# Shaping a nanobody against Paenibacillus thymidylate synthase

The target is a chain from Paenibacillus annotated as thymidylate synthase, possibly a single domain of that protein.

Target sequence: MSVTYKLLVTDSEFLTAALAQSKVSVWYREDPDPIGHLMDYGGIVEGYTSEFIKISDDQFVRERFEFRVYIK

The binder is a nanobody of 120 residues.

Starting sequence: EVQLVESGGGLVQPGGSLRLSCTTSTSILSLLVVGWYRQAPGKQRELVASINDRGFTLYADSMKGRFTISRDNARNTVFLEMNNLTTEDTAVYYCNAVRADSGDNLLFYWGQGTQVTVSS

The two are predicted to dock like this:
Amino acid sequence: MSVTYKLLVTDSEFLTAALAQSKVSVWYREDPDPIGHLMDYGGIVEGYTSEFIKISDDQFVRERFEFRVYIK
Amino acid sequence: EVQLVESGGGLVQPGGSLRLSCTTSTSILSLLVVGWYRQAPGKQRELVASINDRGFTLYADSMKGRFTISRDNARNTVFLEMNNLTTEDTAVYYCNAVRADSGDNLLFYWGQGTQVTVSS
Repeated sequence: MSVTYKLLVTDSEFLTAALAQSKVSVWYREDPDPIGHLMDYGGIVEGYTSEFIKISDDQFVRERFEFRVYIK
Repeated sequence: EVQLVESGGGLVQPGGSLRLSCTTSTSILSLLVVGWYRQAPGKQRELVASINDRGFTLYADSMKGRFTISRDNARNTVFLEMNNLTTEDTAVYYCNAVRADSGDNLLFYWGQGTQVTVSS
């Protein structure tokens, strides 16, 4: 497990990811599980509200999931 | 390259049980998440259960209490034990694995699927 990721939380981070066309995967994680489970393969952020993040054609509850961009 | 081979599907009566196996061509500990998905005719593929490299499990709400995911690290195999099956569980069941590439990508691997048919 040598791969790291950036966790997107704020509107600014989602906007930055959208402008950069970063591939954002969607994960479900609850403590004490440090890894979580993949919920969506991922795609480009196409919109966001206070409650939802739109990735490709799907919407995800913002407070329920983690949105990850895997980086070098 | 990771190869996934599913087995254990078949025809079963309602109320019956089956155990599916997914054998991986690499160490299962090198896989971030391994999961079972299913697809019934005319429906979208859906998650059934998954287990990550730390041993934590997740189940779809409709499968809780009936299905159990587990792994055998020495045999590089993930199991799905399905109990109290109904006709609505009829589907092709697919094994999926997620591996983190050292180049900051997620790699996804799918098996060919194994048919589960629940019919009287």

Numbering runs sequentially along each chain and follows no antibody scheme. The site combines target strand residues, including Trp27, Tyr28, His37 and Tyr70, with loop residues such as Pro32 to Gly36 and Tyr41. The binder's CDR2 lies along the Pro32 to His37 stretch, while CDR1 and CDR3 meet the surface around Trp27.

All structures and effects here are computed predictions of the interface, not measurements. Every substitution is in the binder, and each variant is compared with the baseline, the best design up to that point.

## Arginine in place of Phe56, isoleucine in place of Ala100, valine in place of Leu106

Phe56 in CDR2 rests on target Pro32, Asp33 and Pro34, and its backbone hydrogen-bonds to His37. In CDR3, Ala100 touches target Val3, and Leu106 meets Trp27 and Tyr70.

The variant is predicted to weaken binding and has no reliable pose. Losing an aromatic ring against prolines may hurt, but the three changes cannot be separated.

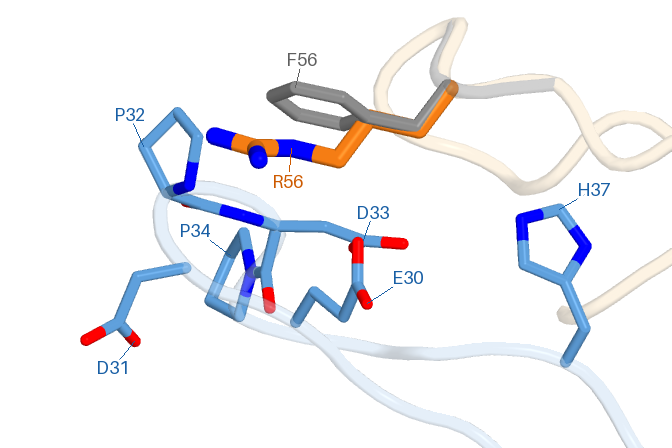
Arginine in place of Phe56, overlaid on the baseline pose near target Pro32 to Pro34 and His37, with the old side chain gray, the new orange and the target blue. Here and below, any dashes link polar atoms that lie close in one sampled model; the text goes by what most predictions agree on, which may be fewer bonds.

## Threonine in place of Leu58

Leu58 in CDR2 lies against target Tyr28 and His37. The predicted effect of threonine is negative, and the binder's placement becomes uncertain. A shorter, more polar side chain probably covers these rings poorly.

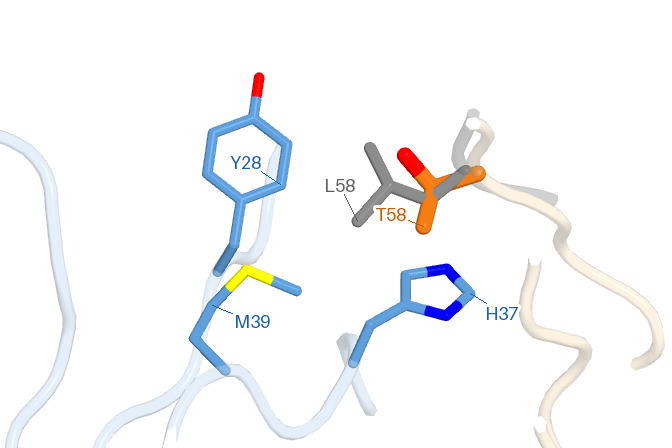
Threonine in place of Leu58, beside target Tyr28, His37 and Met39.

## Serine in place of Arg54, proline in place of Ser102, arginine in place of Phe108

Arg54 in CDR2 contacts target Pro34 and Ile35. In CDR3, Ser102 has no lasting partner, and Phe108 covers target Leu38 and Tyr41.

Together these substitutions are predicted to strengthen binding greatly, and all enter the baseline. Ser54 keeps Pro34, Pro102 reaches Val3, and Arg108 keeps Tyr41. The binder's Leu32 and Ala100 also gain target Tyr70, and its Asn105 gains Lys23. Proline may stiffen CDR3 in a useful shape, though no single change can be credited.

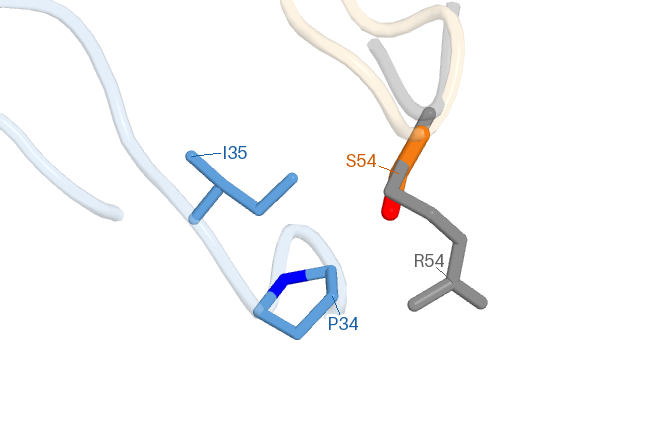
Serine in place of Arg54, beside target Pro34 and Ile35.

## Serine in place of Asn52

Asn52 in CDR2 hydrogen-bonds to target Asp33 and the Gly36 backbone while touching Ile35 and His37. With serine, predicted binding is much weaker and no dependable pose emerges. A short hydroxyl side chain probably cannot bridge both partners as the amide does.

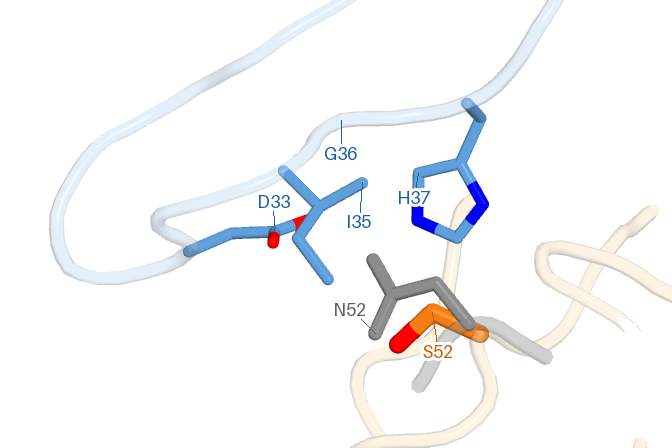
Serine in place of Asn52, beside target Asp33, Ile35, Gly36 and His37.

## Arginine in place of Leu32, serine in place of Arg108

The binder's Leu32, in CDR1, sits on target Tyr70, and its Arg108 on Tyr41. The predicted effect is strongly negative, with no settled pose. Either a charge in a nonpolar patch or lost reach at position 108 could be responsible.

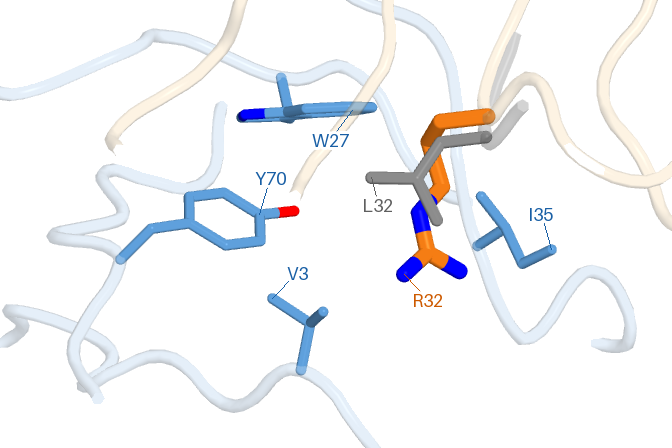
Arginine in place of Leu32, near target Val3, Trp27, Ile35 and Tyr70.

## Glycine in place of Asn52

Asn52 still links target Asp33 and Gly36. Glycine is predicted to weaken binding sharply, leaving the arrangement unresolved. It offers no side chain for those hydrogen bonds and may also loosen CDR2.

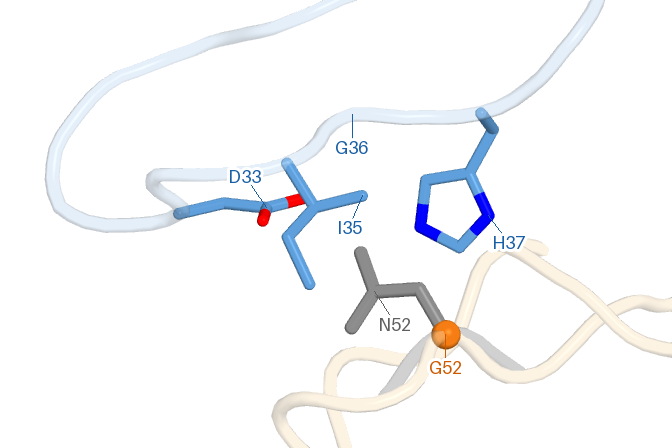
Glycine in place of Asn52, overlaid on the baseline pose near target Asp33 and Ile35 to His37.

## Valine in place of Arg108

Arg108 lies against target Tyr41. Here the predicted effect is large and negative.

Valine still touches Tyr41, and the binder's Val98 and Trp110 gain target Leu38 and Tyr41, respectively. However, binder Leu106 loses its backbone hydrogen bond to Tyr41, and Asn105 leaves target Tyr70. Arginine may therefore help position the rest of CDR3.

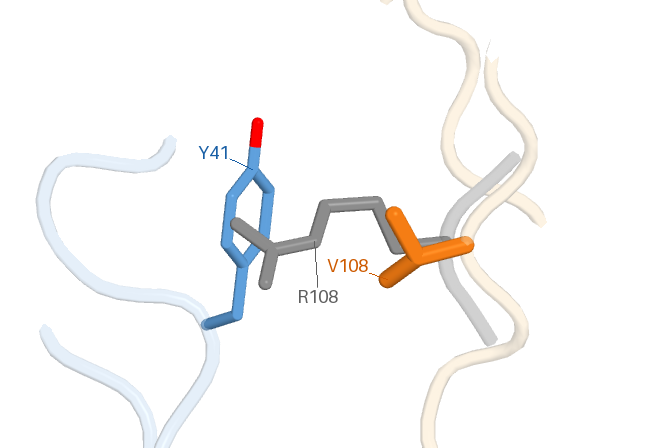
Valine in place of Arg108, beside target Tyr41.

## Aspartate in place of Asn52

The Asn52 amide can donate hydrogen bonds to target Asp33 and Gly36. Aspartate is predicted to weaken binding severely and yields no trustworthy pose. Although similar in shape, it lacks the donor and would bring negative charge next to Asp33. Size alone seems insufficient here.

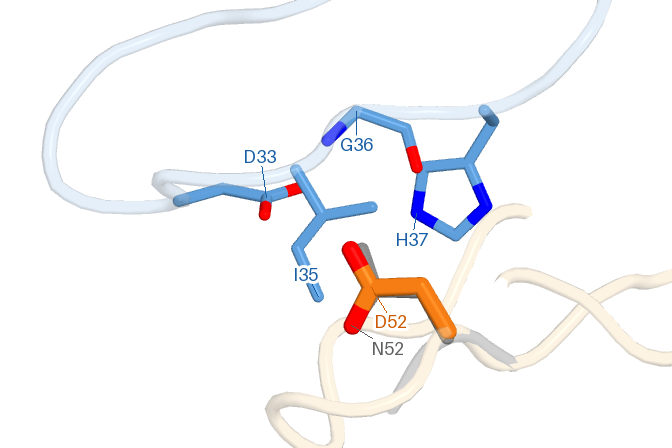
Aspartate in place of Asn52, overlaid on the baseline pose near target Asp33 and Ile35 to His37.

## Serine in place of Asp53, phenylalanine in place of Leu58

In CDR2, Asp53 only grazes target Ile35, while Leu58 now contacts Tyr28, His37 and Met39.

The pair is predicted to strengthen binding and is carried forward. Both positions keep their partners, although binder Asn105 loses its packing on target Tyr70. Phenylalanine plausibly fills its aromatic surroundings better, but removing the charge at 53 may also contribute.

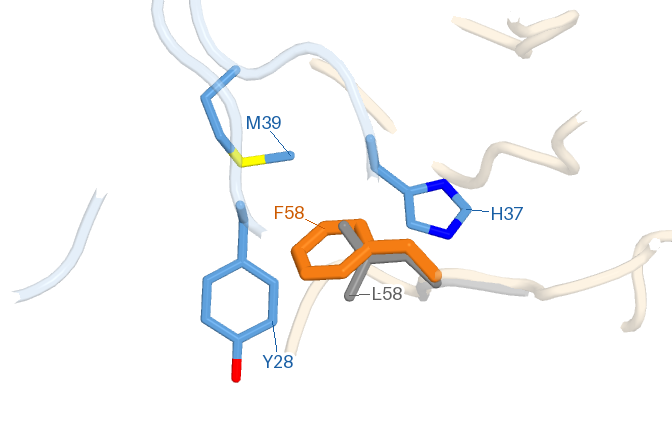
Phenylalanine in place of Leu58, beside target Tyr28, His37 and Met39.

## Serine in place of Asn52, lysine in place of Phe56

Asn52 and Phe56 together hold the target's Pro32 to His37 stretch. Predicted binding falls steeply, and the pose is unreliable. Serine at 52 is already costly alone, so this says little about lysine.

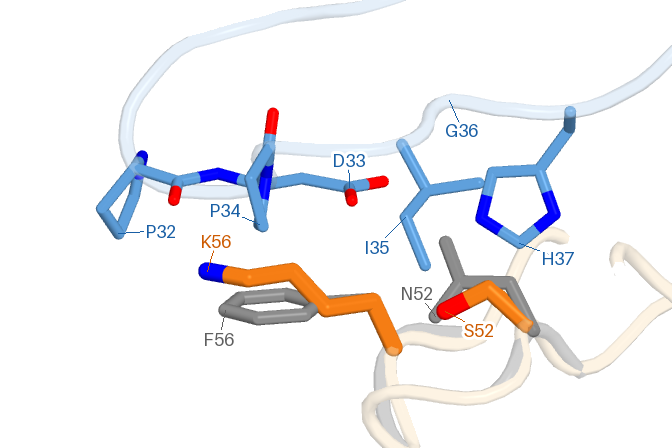
Serine in place of Asn52 and lysine in place of Phe56, overlaid on the baseline pose along target Pro32 to His37.

## Asparagine in place of Asp104, proline in place of Leu106

Asp104 in CDR3 brushes target Lys72. Leu106 contacts target Trp27, Tyr41 and Tyr70, with a backbone hydrogen bond to Tyr41.

The predicted effect is strongly negative, and no clear pose remains. Proline is the likelier cause, since it lacks both a backbone NH and leucine's reach, but it is not tested alone.

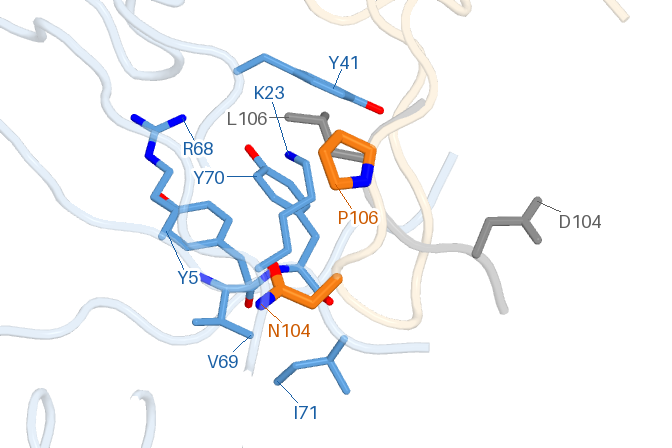
Asparagine in place of Asp104 and proline in place of Leu106, overlaid on the baseline pose near target Lys23, Tyr41 and Tyr70.

## Valine in place of Leu32

The binder's Leu32 touches target Trp27 and Tyr70. Valine is predicted to weaken binding greatly, with the binder's position left in doubt. Being hydrophobic is apparently not enough, and leucine's length and shape probably matter.

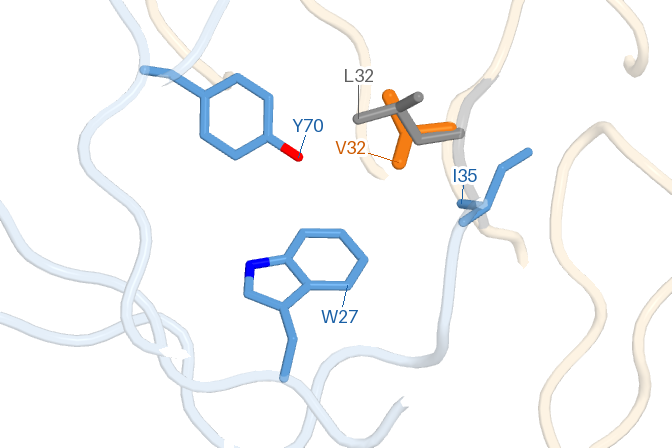
Valine in place of Leu32, overlaid on the baseline pose near target Trp27, Ile35 and Tyr70.

## Arginine in place of Ser54, phenylalanine in place of Arg108

Ser54 touches target Pro34 and Arg108 touches Tyr41; these substitutions restore the starting residues. The result is a large predicted loss of binding, without a credible pose. Binder Pro102 is still present, so at least one of Ser54 and Arg108 appears important in this baseline.

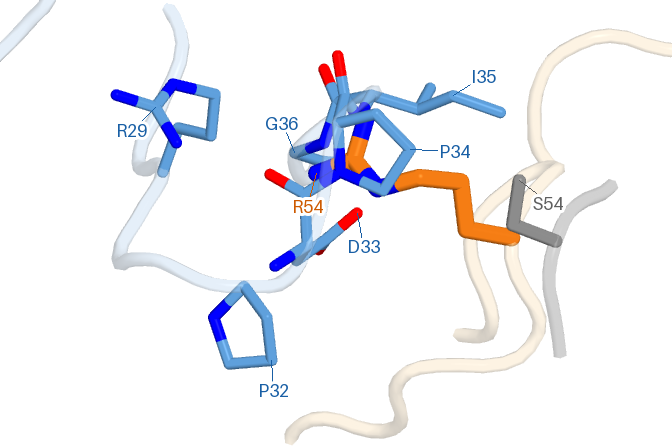
Arginine in place of Ser54, overlaid on the baseline pose near target Arg29 and Pro32 to Gly36.

## Alanine in place of Asn105

Asn105 in CDR3 makes only glancing contact with target Tyr70. Alanine is predicted to weaken binding.

It settles against Tyr70, and binder Asn52 gains a hydrogen bond to target His37, but binder Ala100 loses Tyr70. The new contact may come at the expense of a better one.

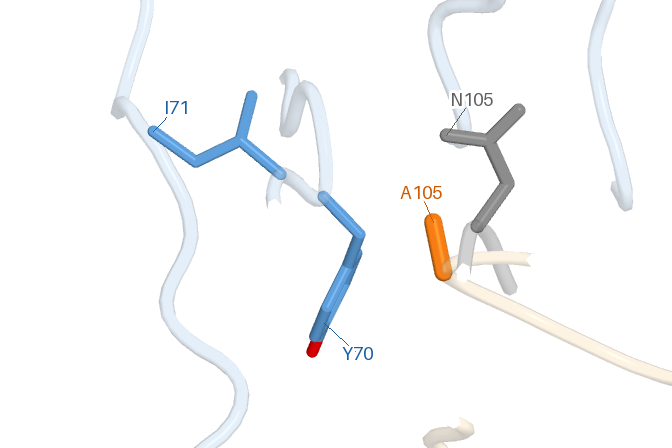
Alanine in place of Asn105, beside target Tyr70 and Ile71.

## Glycine in place of Asn105

Asn105 again starts at the edge of target Tyr70. The predicted effect of glycine is positive, and it joins the baseline.

Gly105 merely skims target Tyr70, Ile71 and Lys72, so contacts do not explain the gain. Glycine may permit a backbone turn that is harder for asparagine or alanine.

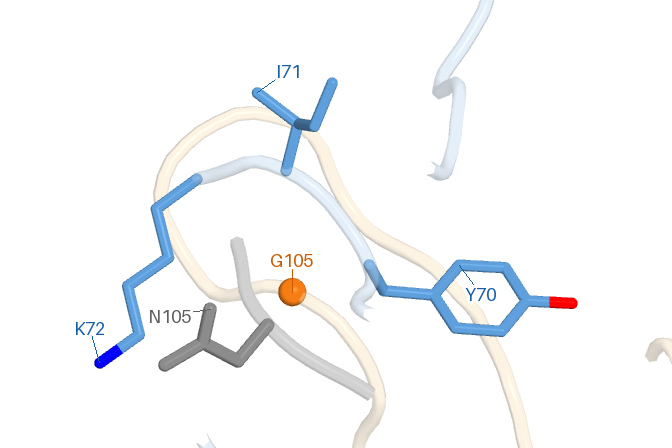
Glycine in place of Asn105, beside target Tyr70, Ile71 and Lys72.

## Methionine in place of Leu32, tyrosine in place of Ser50 and Phe56

Binder Leu32 contacts target Tyr70, Ser50 in CDR2 hydrogen-bonds to target His37, and Phe56 covers target Pro32 to Pro34.

The combination is predicted to weaken binding substantially and gives no convincing pose. A bulky ring at 50 could crowd His37, though the other changes may share the cost.

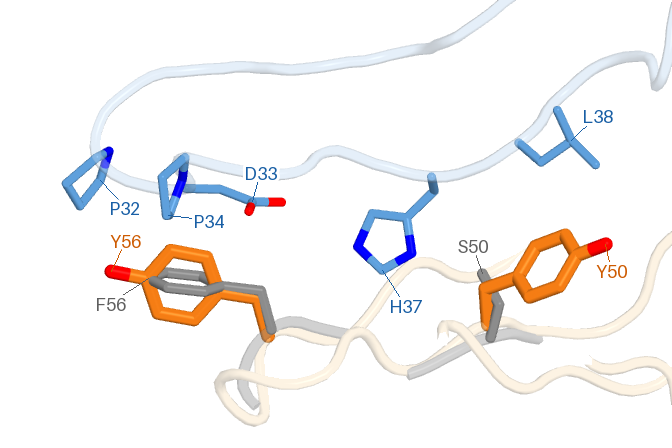
Tyrosine in place of Ser50 and Phe56, overlaid on the baseline pose near target Pro32 to Pro34, His37 and Leu38.

## Aspartate in place of Gly105, tyrosine in place of Arg108

Gly105 lies lightly along target Tyr70 to Lys72, and Arg108 rests on Tyr41. The predicted effect is negative.

Asp105 finds no stable partner. Tyr108 contacts target Leu38 and Tyr41 and hydrogen-bonds to the Tyr41 backbone, while binder Asn96 and Trp110 also engage Tyr41. Yet binder Leu106 loses its packing and hydrogen bond there. That loss echoes valine at 108, although giving up glycine may also matter.

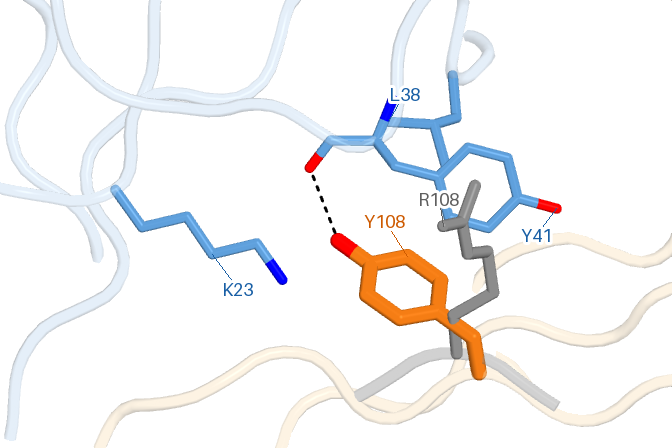
Tyrosine in place of Arg108, beside target Lys23, Leu38 and Tyr41.

## Valine in place of Ser53, tyrosine in place of Phe56

Ser53 scarcely reaches target Ile35, and Phe56 lies on target Pro32 to Pro34. Predicted binding is essentially unchanged, so the baseline stays.

Val53 now rests on Ile35, Tyr56 keeps phenylalanine's contacts, and binder Arg108 gains a backbone hydrogen bond to target Tyr41. Tyrosine seems tolerated, which points to Met32 or Tyr50 as the earlier problem.

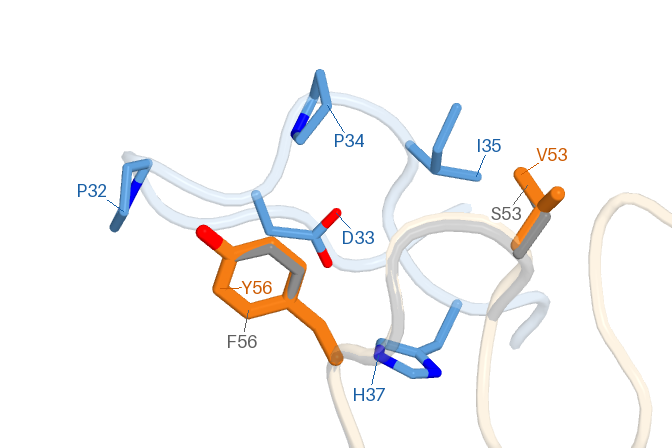
Valine in place of Ser53 and tyrosine in place of Phe56, beside target Pro32 to Ile35 and His37.

## Arginine in place of Ser54, lysine in place of Phe56, asparagine in place of Phe58

Ser54 touches target Pro34, Phe56 covers Pro32 to Pro34, and Phe58 meets Tyr28, His37 and Met39. The variant is predicted to weaken binding drastically, with no secure pose. Replacing both rings with polar side chains probably strips CDR2 of much of its packing.

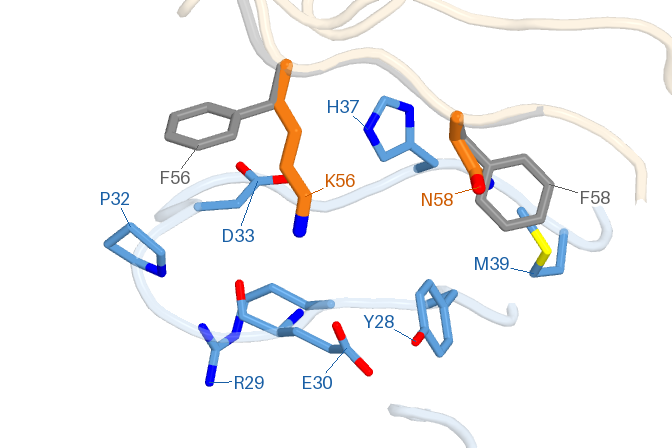
Lysine in place of Phe56 and asparagine in place of Phe58, overlaid on the baseline pose near target Tyr28, Pro32, His37 and Met39.

## The resulting design

The best design carries the new residues Ser53, Ser54, Phe58, Pro102, Gly105 and Arg108. It is predicted to bind far more strongly than the start, with a confidently modelled interface.

Final sequence: EVQLVESGGGLVQPGGSLRLSCTTSTSILSLLVVGWYRQAPGKQRELVASINSSGFTFYADSMKGRFTISRDNARNTVFLEMNNLTTEDTAVYYCNAVRADPGDGLLRYWGQGTQVTVSS

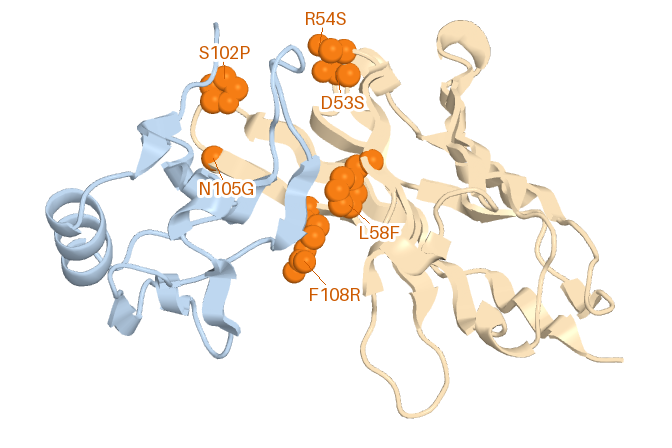
The final complex, with the target pale blue, the binder pale orange and side chains that differ from the start as orange spheres.

## What the predictions favor

In the binder's CDR2, the predictions favor asparagine at 52, bridging target Asp33 and Gly36. Around it they favor an aromatic ring at 56 over target Pro32 to Pro34, and a large hydrophobic residue at 58 against Tyr28, His37 and Met39. Serines at 50 and 54 fit this arrangement, though neither is tested alone.

Across the rest of the site, they favor binder leucines at 32 and 106 near target Trp27 and Tyr70, glycine at 105, and arginine at 108 beside target Tyr41. Proline at 102, against target Val3, belongs to a favorable combination.

They argue against shortening or charging residue 52, shrinking 32 or 58, and disturbing the backbone hydrogen bond from binder Leu106 to target Tyr41. New contacts alone do not ensure stronger predicted binding, especially when they displace existing ones.